User: The target is a methyltransferase domain-containing protein from Campylobacterales.

Target sequence: MNLIQFQKTKSRNMAQKDKEKWDKKYNETPRLMKDRTPSPKVVEAIQYTRGKKALEIACGTGRNSIFLAENRFEVEAFDISEVAINHLKKQNIKNLTAIQKDLENFDIEKNSFDLIVQTNYLDRKIFPNLKEALKKDGIIVIETYMNHKENEKPPSNPLFLLKENELKEIFSDFEIIKYDEYFNEKHELYKMRKQAIIAKKL

Starting nanobody, numbered sequentially along the chain: QVQLQESGGGLVQPGGSLRLSCIASGRTSSINAIGWFRQVPGKERTFVSGITSYRGFPYYVNSVKGRFTISRDRAKNTVYLQMNSLKPEDTAVYYCAAAVGPNYFDYWGQGTQVTVSS

In silico complex, binder last:
Amino acid sequence: MNLIQFQKTKSRNMAQKDKEKWDKKYNETPRLMKDRTPSPKVVEAIQYTRGKKALEIACGTGRNSIFLAENRFEVEAFDISEVAINHLKKQNIKNLTAIQKDLENFDIEKNSFDLIVQTNYLDRKIFPNLKEALKKDGIIVIETYMNHKENEKPPSNPLFLLKENELKEIFSDFEIIKYDEYFNEKHELYKMRKQAIIAKKL
Amino acid sequence: QVQLQESGGGLVQPGGSLRLSCIASGRTSSINAIGWFRQVPGKERTFVSGITSYRGFPYYVNSVKGRFTISRDRAKNTVYLQMNSLKPEDTAVYYCAAAVGPNYFDYWGQGTQVTVSS
Repeated sequence: MNLIQFQKTKSRNMAQKDKEKWDKKYNETPRLMKDRTPSPKVVEAIQYTRGKKALEIACGTGRNSIFLAENRFEVEAFDISEVAINHLKKQNIKNLTAIQKDLENFDIEKNSFDLIVQTNYLDRKIFPNLKEALKKDGIIVIETYMNHKENEKPPSNPLFLLKENELKEIFSDFEIIKYDEYFNEKHELYKMRKQAIIAKKL
Repeated sequence: QVQLQESGGGLVQPGGSLRLSCIASGRTSSINAIGWFRQVPGKERTFVSGITSYRGFPYYVNSVKGRFTISRDRAKNTVYLQMNSLKPEDTAVYYCAAAVGPNYFDYWGQGTQVTVSS
């Protein structure tokens, strides 16, 4: 096995471990399979969106993607979990295409989407690709966890959550429509800080 | 497919300074973050400092805040850890590590020894 083939094999093994982790989590956490309510930030973002082509990254079982499809978007939804994607596919929603995919080799078509959605997921290396995938005047909405001293379930390493103001800085070349930092809802299992942005590509 | 090489370790007196370097090669565009870890014999590796990809946000554990500074040179694919006001308890093997996946460190260097002693 030459070095290039060894690196591809090792990368696929890591992607398989990530898929297995999330498949297990979905199988063991019934609440994740039953969450049908879209993020309020996604509901808000459609007010600013012109056009109807949407992409969701890390869609899970589709709480946001289903909402978007119900609001007449043509939705492409990606998740690494086969369990989550199969659950979403069983909904048989014609304007929603659910695809199991590892983002390490993920190609996103440029200049193609009016709306990009990413909730409860962070992968910093894909932000340039997400920016390129938006049409001019396209909207991106991101809502995910950030570091905070009051987090009840902090990650094993602080690099795995957002830093204060990080999304605002990442999208400083966009028009920032809304930026918020807040704690999740009181009935959630653990108190965690979230960071959210709605931004328009210029 | 990422390779990491540390350098810059050595022997230094308490209160002294060292600058560690971590040179990344291979598929460096796939990196989400670079972290520095340190290990004392017989103990687990512990996180010291790190820097995210794209915009370069730094992180520090409390024991090194104000003494250590992490930075990077994108053109050289190099991350630096400037270590000032060194104490004997900073003595360890320092490893750099790269996170390619969003939630774990996939690639590790071989380490560089830092010894703080009179």

Expert: Every structure and binding outcome here is a prediction, with no measured affinity behind it.

User: What happens with methionine in place of the binder's Phe57 in CDR2, plus leucine in place of Pro102 and serine in place of Asn103 in CDR3?

Expert: Predicted affinity is higher, and this candidate becomes the parent sequence. Met57 lies against the target's Glu166 and Glu169, as phenylalanine did. Pro102 only grazed the target, whereas Leu102 rests on its Tyr121 and Asp123. Ser103 turns a faint contact with the target's Lys21 into a hydrogen bond, and the binder's Ala99 now meets the target's Phe160. A closer CDR3 fit may explain the gain, but no substitution can be credited alone.

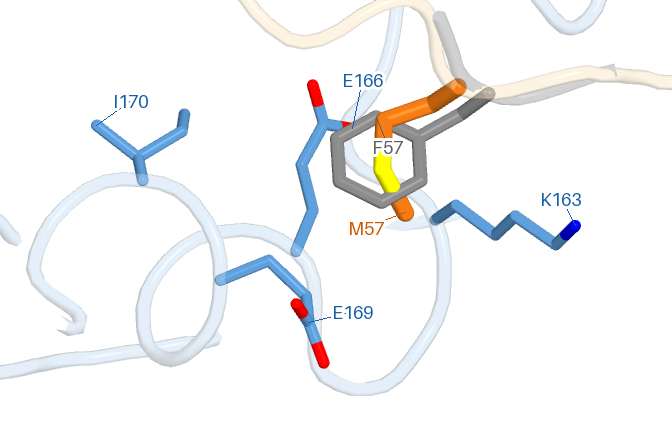
Methionine in place of Phe57 near Glu166 and Glu169, with the old side chain gray, the new one orange and target residues blue. The close-ups each come from a single predicted structure, whose polar contacts are dashed; only those that persist from model to model count as bonds in the text.

User: What about proline in place of Ala33, in CDR1?

Expert: Predicted binding is much weaker. Ala33 sits against the target's Leu159, and with proline no reliable bound arrangement emerges. Proline restricts the backbone and removes its amide hydrogen, which may distort this end of the loop.

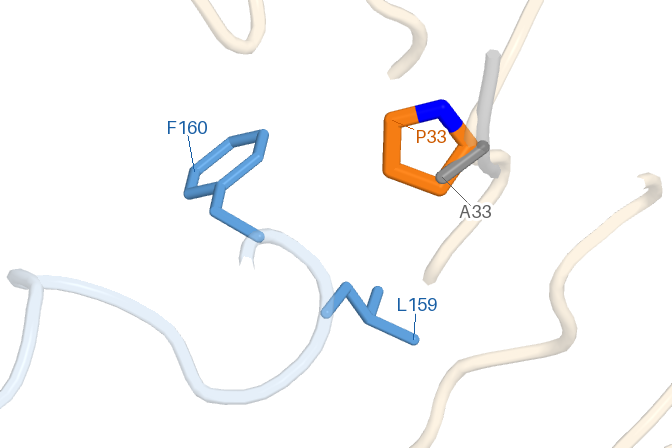
Proline in place of Ala33, overlaid on the parent's pose near Leu159 and Phe160.

User: And isoleucine in place of Asn32 in CDR1, with phenylalanine in place of Leu102?

Expert: Computed binding goes down sharply, and the candidate cannot be placed with confidence. Asn32 hydrogen-bonds to the backbone of the target's Arg124 and Lys125, which an isoleucine side chain cannot do. Phenylalanine may also be too bulky for leucine's spot beside the target's Tyr121. Either could be responsible.

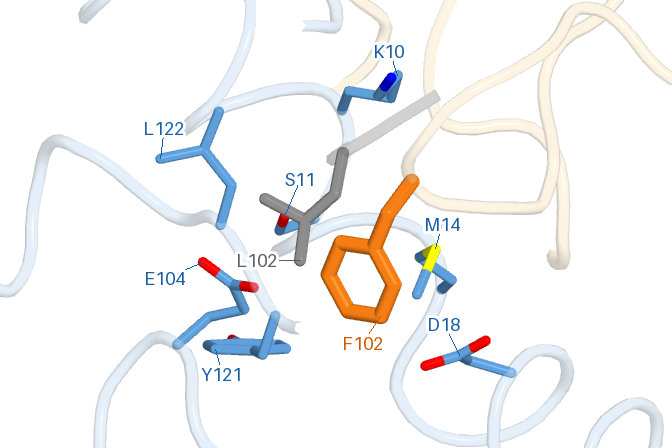
Phenylalanine in place of Leu102, shown with target residues including Met14, Tyr121 and Leu122.

User: Suppose we put arginine in place of Ile34 in CDR1, and in CDR2 lysine in place of Pro58 and glutamate in place of Tyr59?

Expert: That comes out far behind in the prediction. In the parent sequence, Ile34 just brushes the target's Leu159, the backbone of Pro58 hydrogen-bonds to its Lys163, and Tyr59 lies on its Pro158. The candidate's position is too uncertain to show what replaces those contacts. Glutamate is a poor substitute for a ring against proline, and arginine could disturb the nanobody's own packing, but the effects cannot be separated.

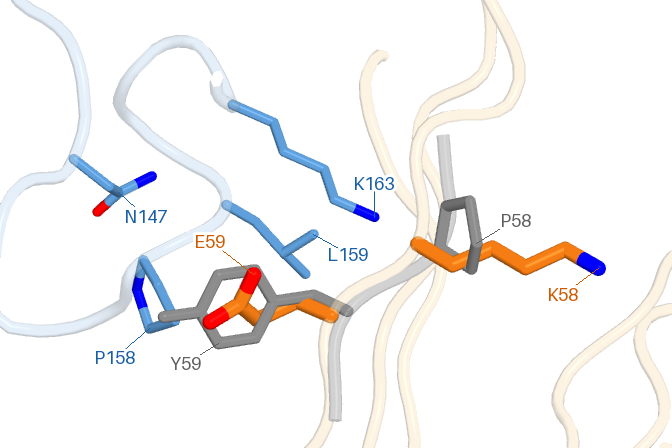
Glutamate in place of Tyr59 and lysine in place of Pro58, overlaid on the parent's pose near Pro158 and Lys163.

User: How does valine in place of Tyr54 in CDR2 fare, along with methionine in place of Tyr104 in CDR3?

Expert: Predicted affinity is much lower, with no dependable model of the complex. Tyr54 covers the target's Phe127, Pro128 and Ile170 and hydrogen-bonds to its Lys131, while Tyr104 hydrogen-bonds to the target's Asp18. Both replacements give up a ring and a hydroxyl, so either loss might matter.

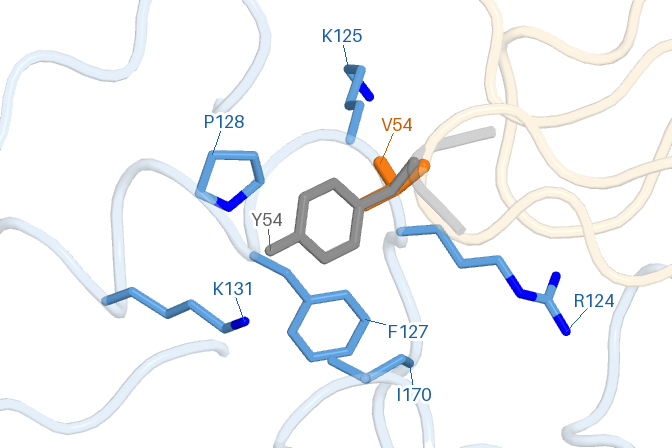
Valine in place of Tyr54, overlaid on the parent's pose near Phe127, Pro128, Lys131 and Ile170.

User: What does phenylalanine in place of Tyr107, at the end of CDR3, do?

Expert: It makes predicted binding much weaker. Tyr107 leans on the target's Lys10, and the candidate finds no convincing placement. Only a hydroxyl is removed, and it had no modelled hydrogen bond to the target, so the contacts do not explain the drop.

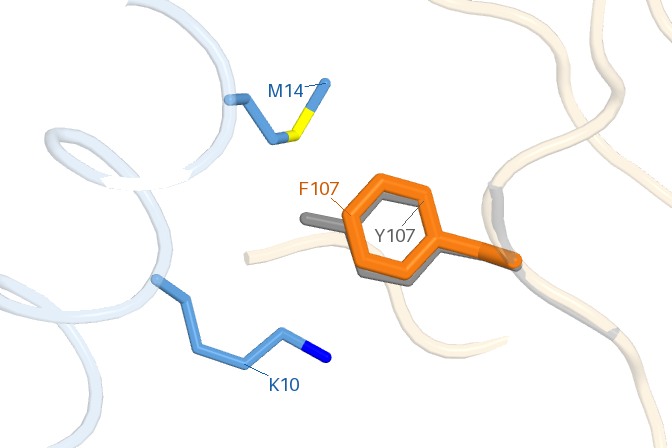
Phenylalanine in place of Tyr107, overlaid on the parent's pose near Lys10 and Met14.

User: What about tyrosine in place of Arg27 and asparagine in place of Ser30 in CDR1, with serine in place of Ala99 in CDR3?

Expert: Computed binding falls steeply, and the docking becomes uncertain. Arg27 and Ser30 only skim the target's Ser11 and Lys125, respectively, while Ala99 touches its Phe160. A hydroxyl may be unwelcome against that nonpolar ring, though the CDR1 substitutions could also contribute.

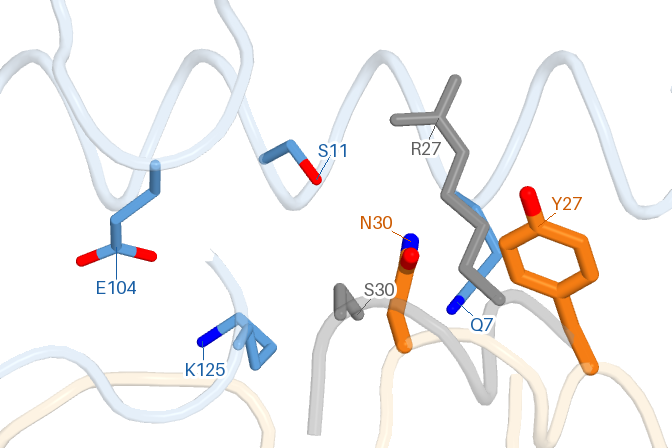
Tyrosine in place of Arg27 and asparagine in place of Ser30, shown with Gln7, Ser11, Glu104 and Lys125.

User: And threonine in place of Ser30, with lysine in place of Thr52 in CDR2?

Expert: This candidate ends up far behind in the prediction, without a trustworthy bound structure. Ser30 has little contact to lose, but Thr52 sits against the target's Arg124. Lysine would put a longer, positive side chain next to that arginine, a plausible cause that this pair does not isolate.

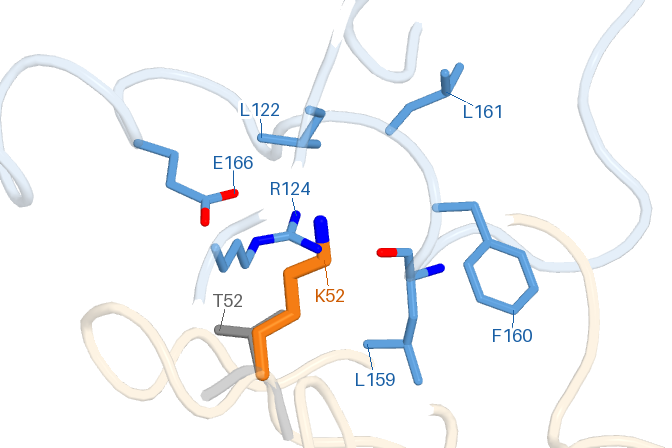
Lysine in place of Thr52, overlaid on the parent's pose near Arg124, Leu159 and Glu166.

User: How about isoleucine in place of Tyr54 and arginine in place of Pro58?

Expert: Predicted affinity is far lower, and the binding position is unresolved. Like valine, isoleucine is greasy but probably cannot span the target's Phe127, Pro128 and Ile170, and it has no hydroxyl for Lys131. The binder's Pro58 bonds through its backbone, which arginine could also do, so suspicion leans toward position 54.

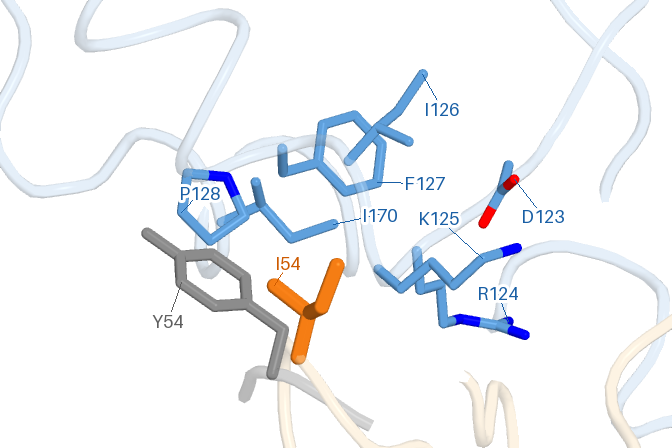
Isoleucine in place of Tyr54, overlaid on the parent's pose near Phe127, Pro128 and Ile170.

User: What if valine in place of Tyr54 comes with isoleucine in place of Tyr59 and glycine in place of Ser103?

Expert: Predicted binding is much weaker, and no clear complex emerges. The substitutions remove the rings lying on the target's Pro128 and Pro158, along with the hydroxyl bonded to its Lys21. Every candidate so far lacking Tyr54 has fared badly in the prediction, but always with other substitutions present.

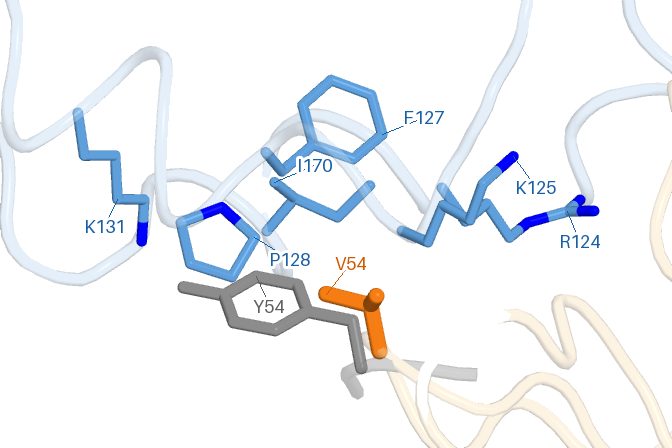
Valine in place of Tyr54, overlaid on the parent's pose with Arg124, Phe127, Lys131 and Ile170.

User: What does methionine in place of Tyr104 do by itself?

Expert: Computed binding goes down a long way, leaving the placement unreliable. Methionine cannot reproduce tyrosine's hydrogen bond to the target's Asp18, and the ring may also help shape CDR3. This substitution alone could account for the earlier drop when it was paired with valine at 54.

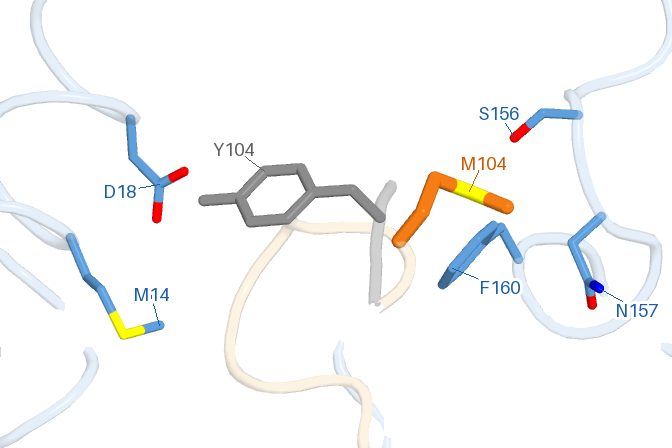
Methionine in place of Tyr104, overlaid on the parent's pose near Met14, Asp18 and Phe160.

User: And arginine in place of Tyr104?

Expert: Predicted affinity is much lower here too. Arginine could in principle pair with the target's Asp18, yet it makes no lasting contact with the target. The binder's Arg55 also loses its hydrogen bond to the backbone of the target's Glu169. Taken with methionine, this suggests that tyrosine's shape matters as well as its hydrogen bonding.

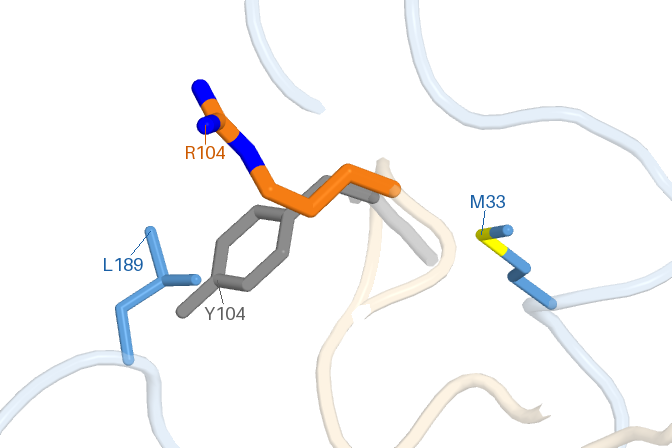
Arginine in place of Tyr104, with the old binder overlaid on the new pose and target residues Met33 and Leu189 drawn.

User: What happens with aspartate in place of Asn32, arginine in place of Thr52 and methionine in place of Leu102?

Expert: The candidate comes out far behind in the prediction and has no well-defined pose. Aspartate lacks the amide with which Asn32 can donate hydrogen bonds to the target's backbone at Arg124 and Lys125. Arginine at 52, like lysine, brings positive charge toward the target's Arg124, and methionine may fit less well against its Tyr121. Their shares in the loss are unknown.

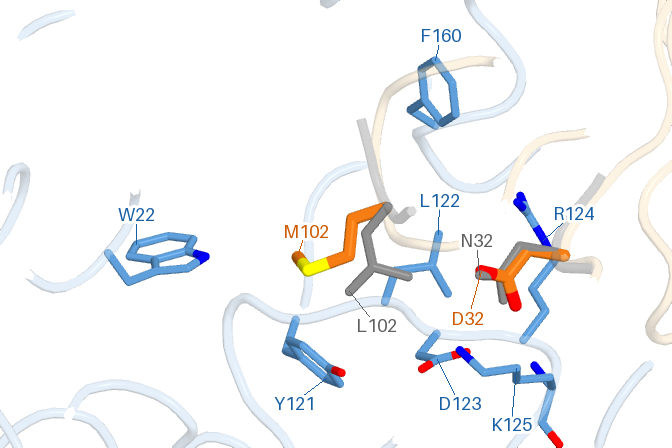
Methionine in place of Leu102 and aspartate in place of Asn32, overlaid on the parent's pose near Tyr121, Asp123, Arg124 and Lys125.

User: What about arginine in place of Ser30?

Expert: Predicted binding is stronger, and this becomes the parent sequence. Serine hardly reached the target's Lys125, whereas arginine forms a salt bridge with Glu104 in a target loop. Length and positive charge probably make the difference. The asparagine and threonine tried here offer neither that reach nor that charge, though neither was tested alone.

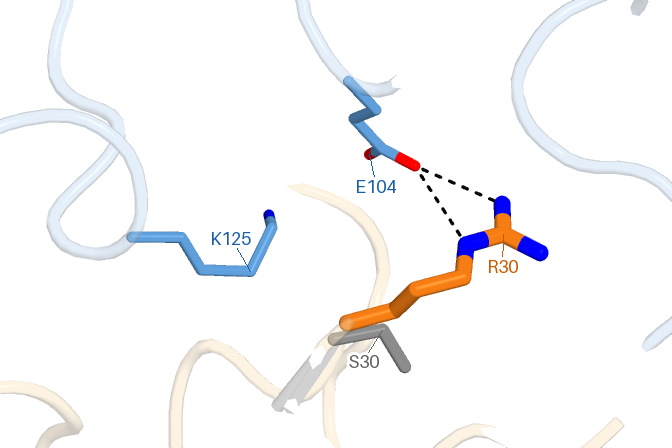
Arginine in place of Ser30, near Glu104 and Lys125.

User: And valine in place of Arg55 in CDR2, with lysine in place of Pro58?

Expert: Computed binding goes up, so both substitutions join the parent sequence. Arg55 hydrogen-bonded to the backbone of the target's Glu169 and touched its Ile170; valine gives up that bond but nestles against both residues. Lys58 keeps the backbone hydrogen bond to the target's Lys163, while the binder's Tyr59 loses one to the backbone of the target's Leu161. Compact nonpolar packing may outweigh these losses, although neither substitution is isolated. Lysine at 58 is evidently acceptable here, which points toward its two companions in the earlier candidate.

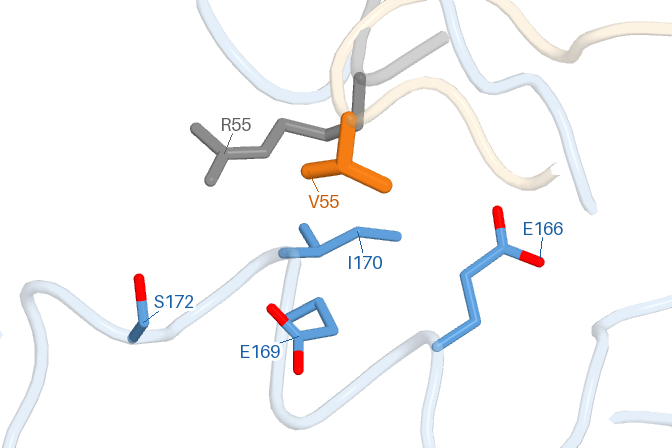
Valine in place of Arg55, near Glu166, Glu169 and Ile170.

User: How do lysine in place of Gly50 and histidine in place of Ser53, both in CDR2, fare with phenylalanine in place of Leu102?

Expert: Predicted affinity drops a great deal, and the complex is no longer modelled with confidence. Gly50 lies just within reach of the target's Leu159, Ser53 grazes its Arg124 and Lys125, and Leu102 rests on its Tyr121 and Asp123. All three replacements are larger, so crowding is a reasonable guess.

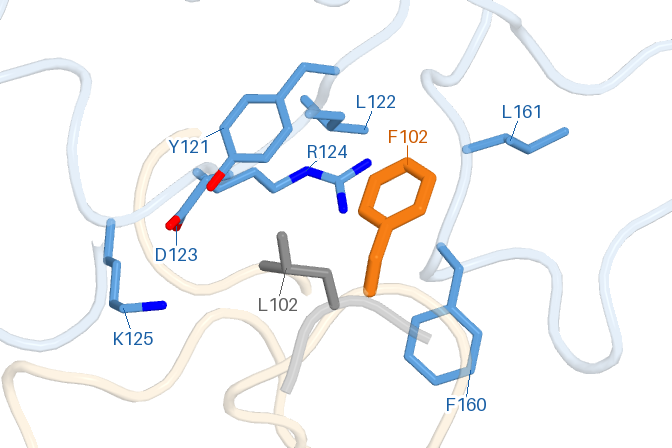
Phenylalanine in place of Leu102, overlaid on the parent's pose near Tyr121, Asp123 and Phe160.

User: What does proline in place of Ala33 do in the current parent sequence?

Expert: Predicted binding is again much weaker. Alanine still meets the target's Leu159, and proline still yields no credible arrangement. The gains elsewhere do not offset what may be a backbone problem.

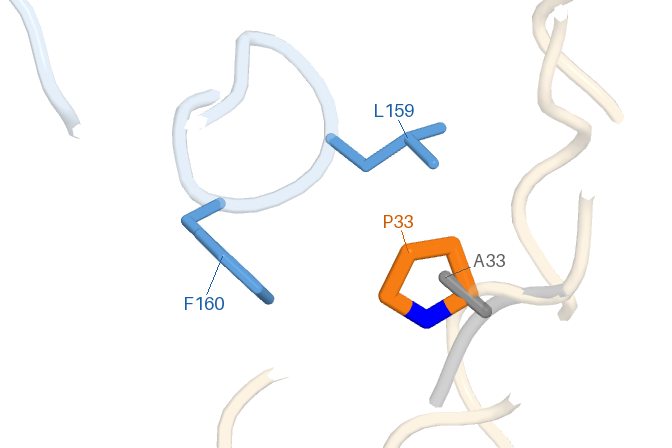
Proline in place of Ala33, overlaid on the current parent's pose beside Leu159 and Phe160.

User: And histidine in place of Arg27?

Expert: Predicted affinity is about the same, so the parent sequence stays. Neither side chain holds a steady contact with the target, which probably explains the indifference.

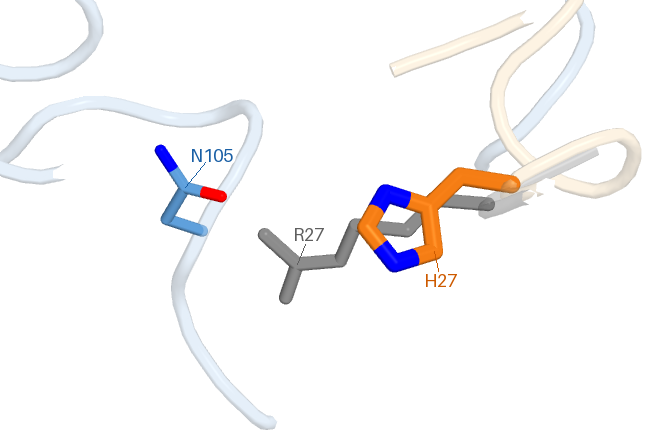
Histidine in place of Arg27, shown with Asn105.

User: Which design is best overall?

Expert: The current parent sequence, which adds Arg30, Val55, Met57, Lys58, Leu102 and Ser103 to the starting nanobody. It comes out far ahead of the start in the prediction, with a confidently modelled interface.

Final sequence: QVQLQESGGGLVQPGGSLRLSCIASGRTSRINAIGWFRQVPGKERTFVSGITSYVGMKYYVNSVKGRFTISRDRAKNTVYLQMNSLKPEDTAVYYCAAAVGLSYFDYWGQGTQVTVSS

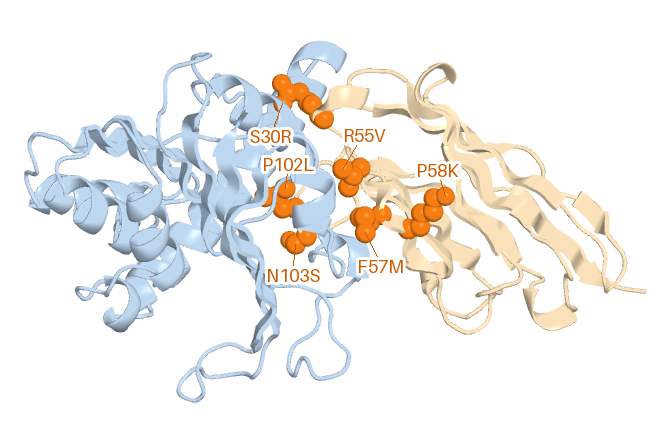
The whole final complex, with the target pale blue, the binder pale orange and side chains that differ from the start as orange spheres.

User: What does this target want from a binder?

Expert: The predictions favor nonpolar cover for the target's Pro158, Leu159 and Phe160, supplied by the binder's aromatic Phe47, Tyr59 and Phe105 and small Ala33 and Ala99. They favor tyrosine at 54 over the target's Phe127, Pro128 and Lys131, and moderately sized hydrophobic side chains at 55, 57 and 102, facing its Ile170, Glu166 and Tyr121, respectively. For polar contacts, they favor a long positive side chain at 30 for the target's Glu104 and an amide at 32 for its backbone at Arg124 and Lys125. Position 58 bonds through its backbone and accepts proline or lysine.

The clearest things to avoid are proline at 33 and the replacements tried for Tyr104 and Tyr107, even though neither tyrosine makes a steady contact in the final model. With less certainty, since these came in combinations, the predictions disfavor long positive residues at 52, bulk at 50 and 53, phenylalanine at 102, and giving up Asn32, Tyr54 or Tyr59.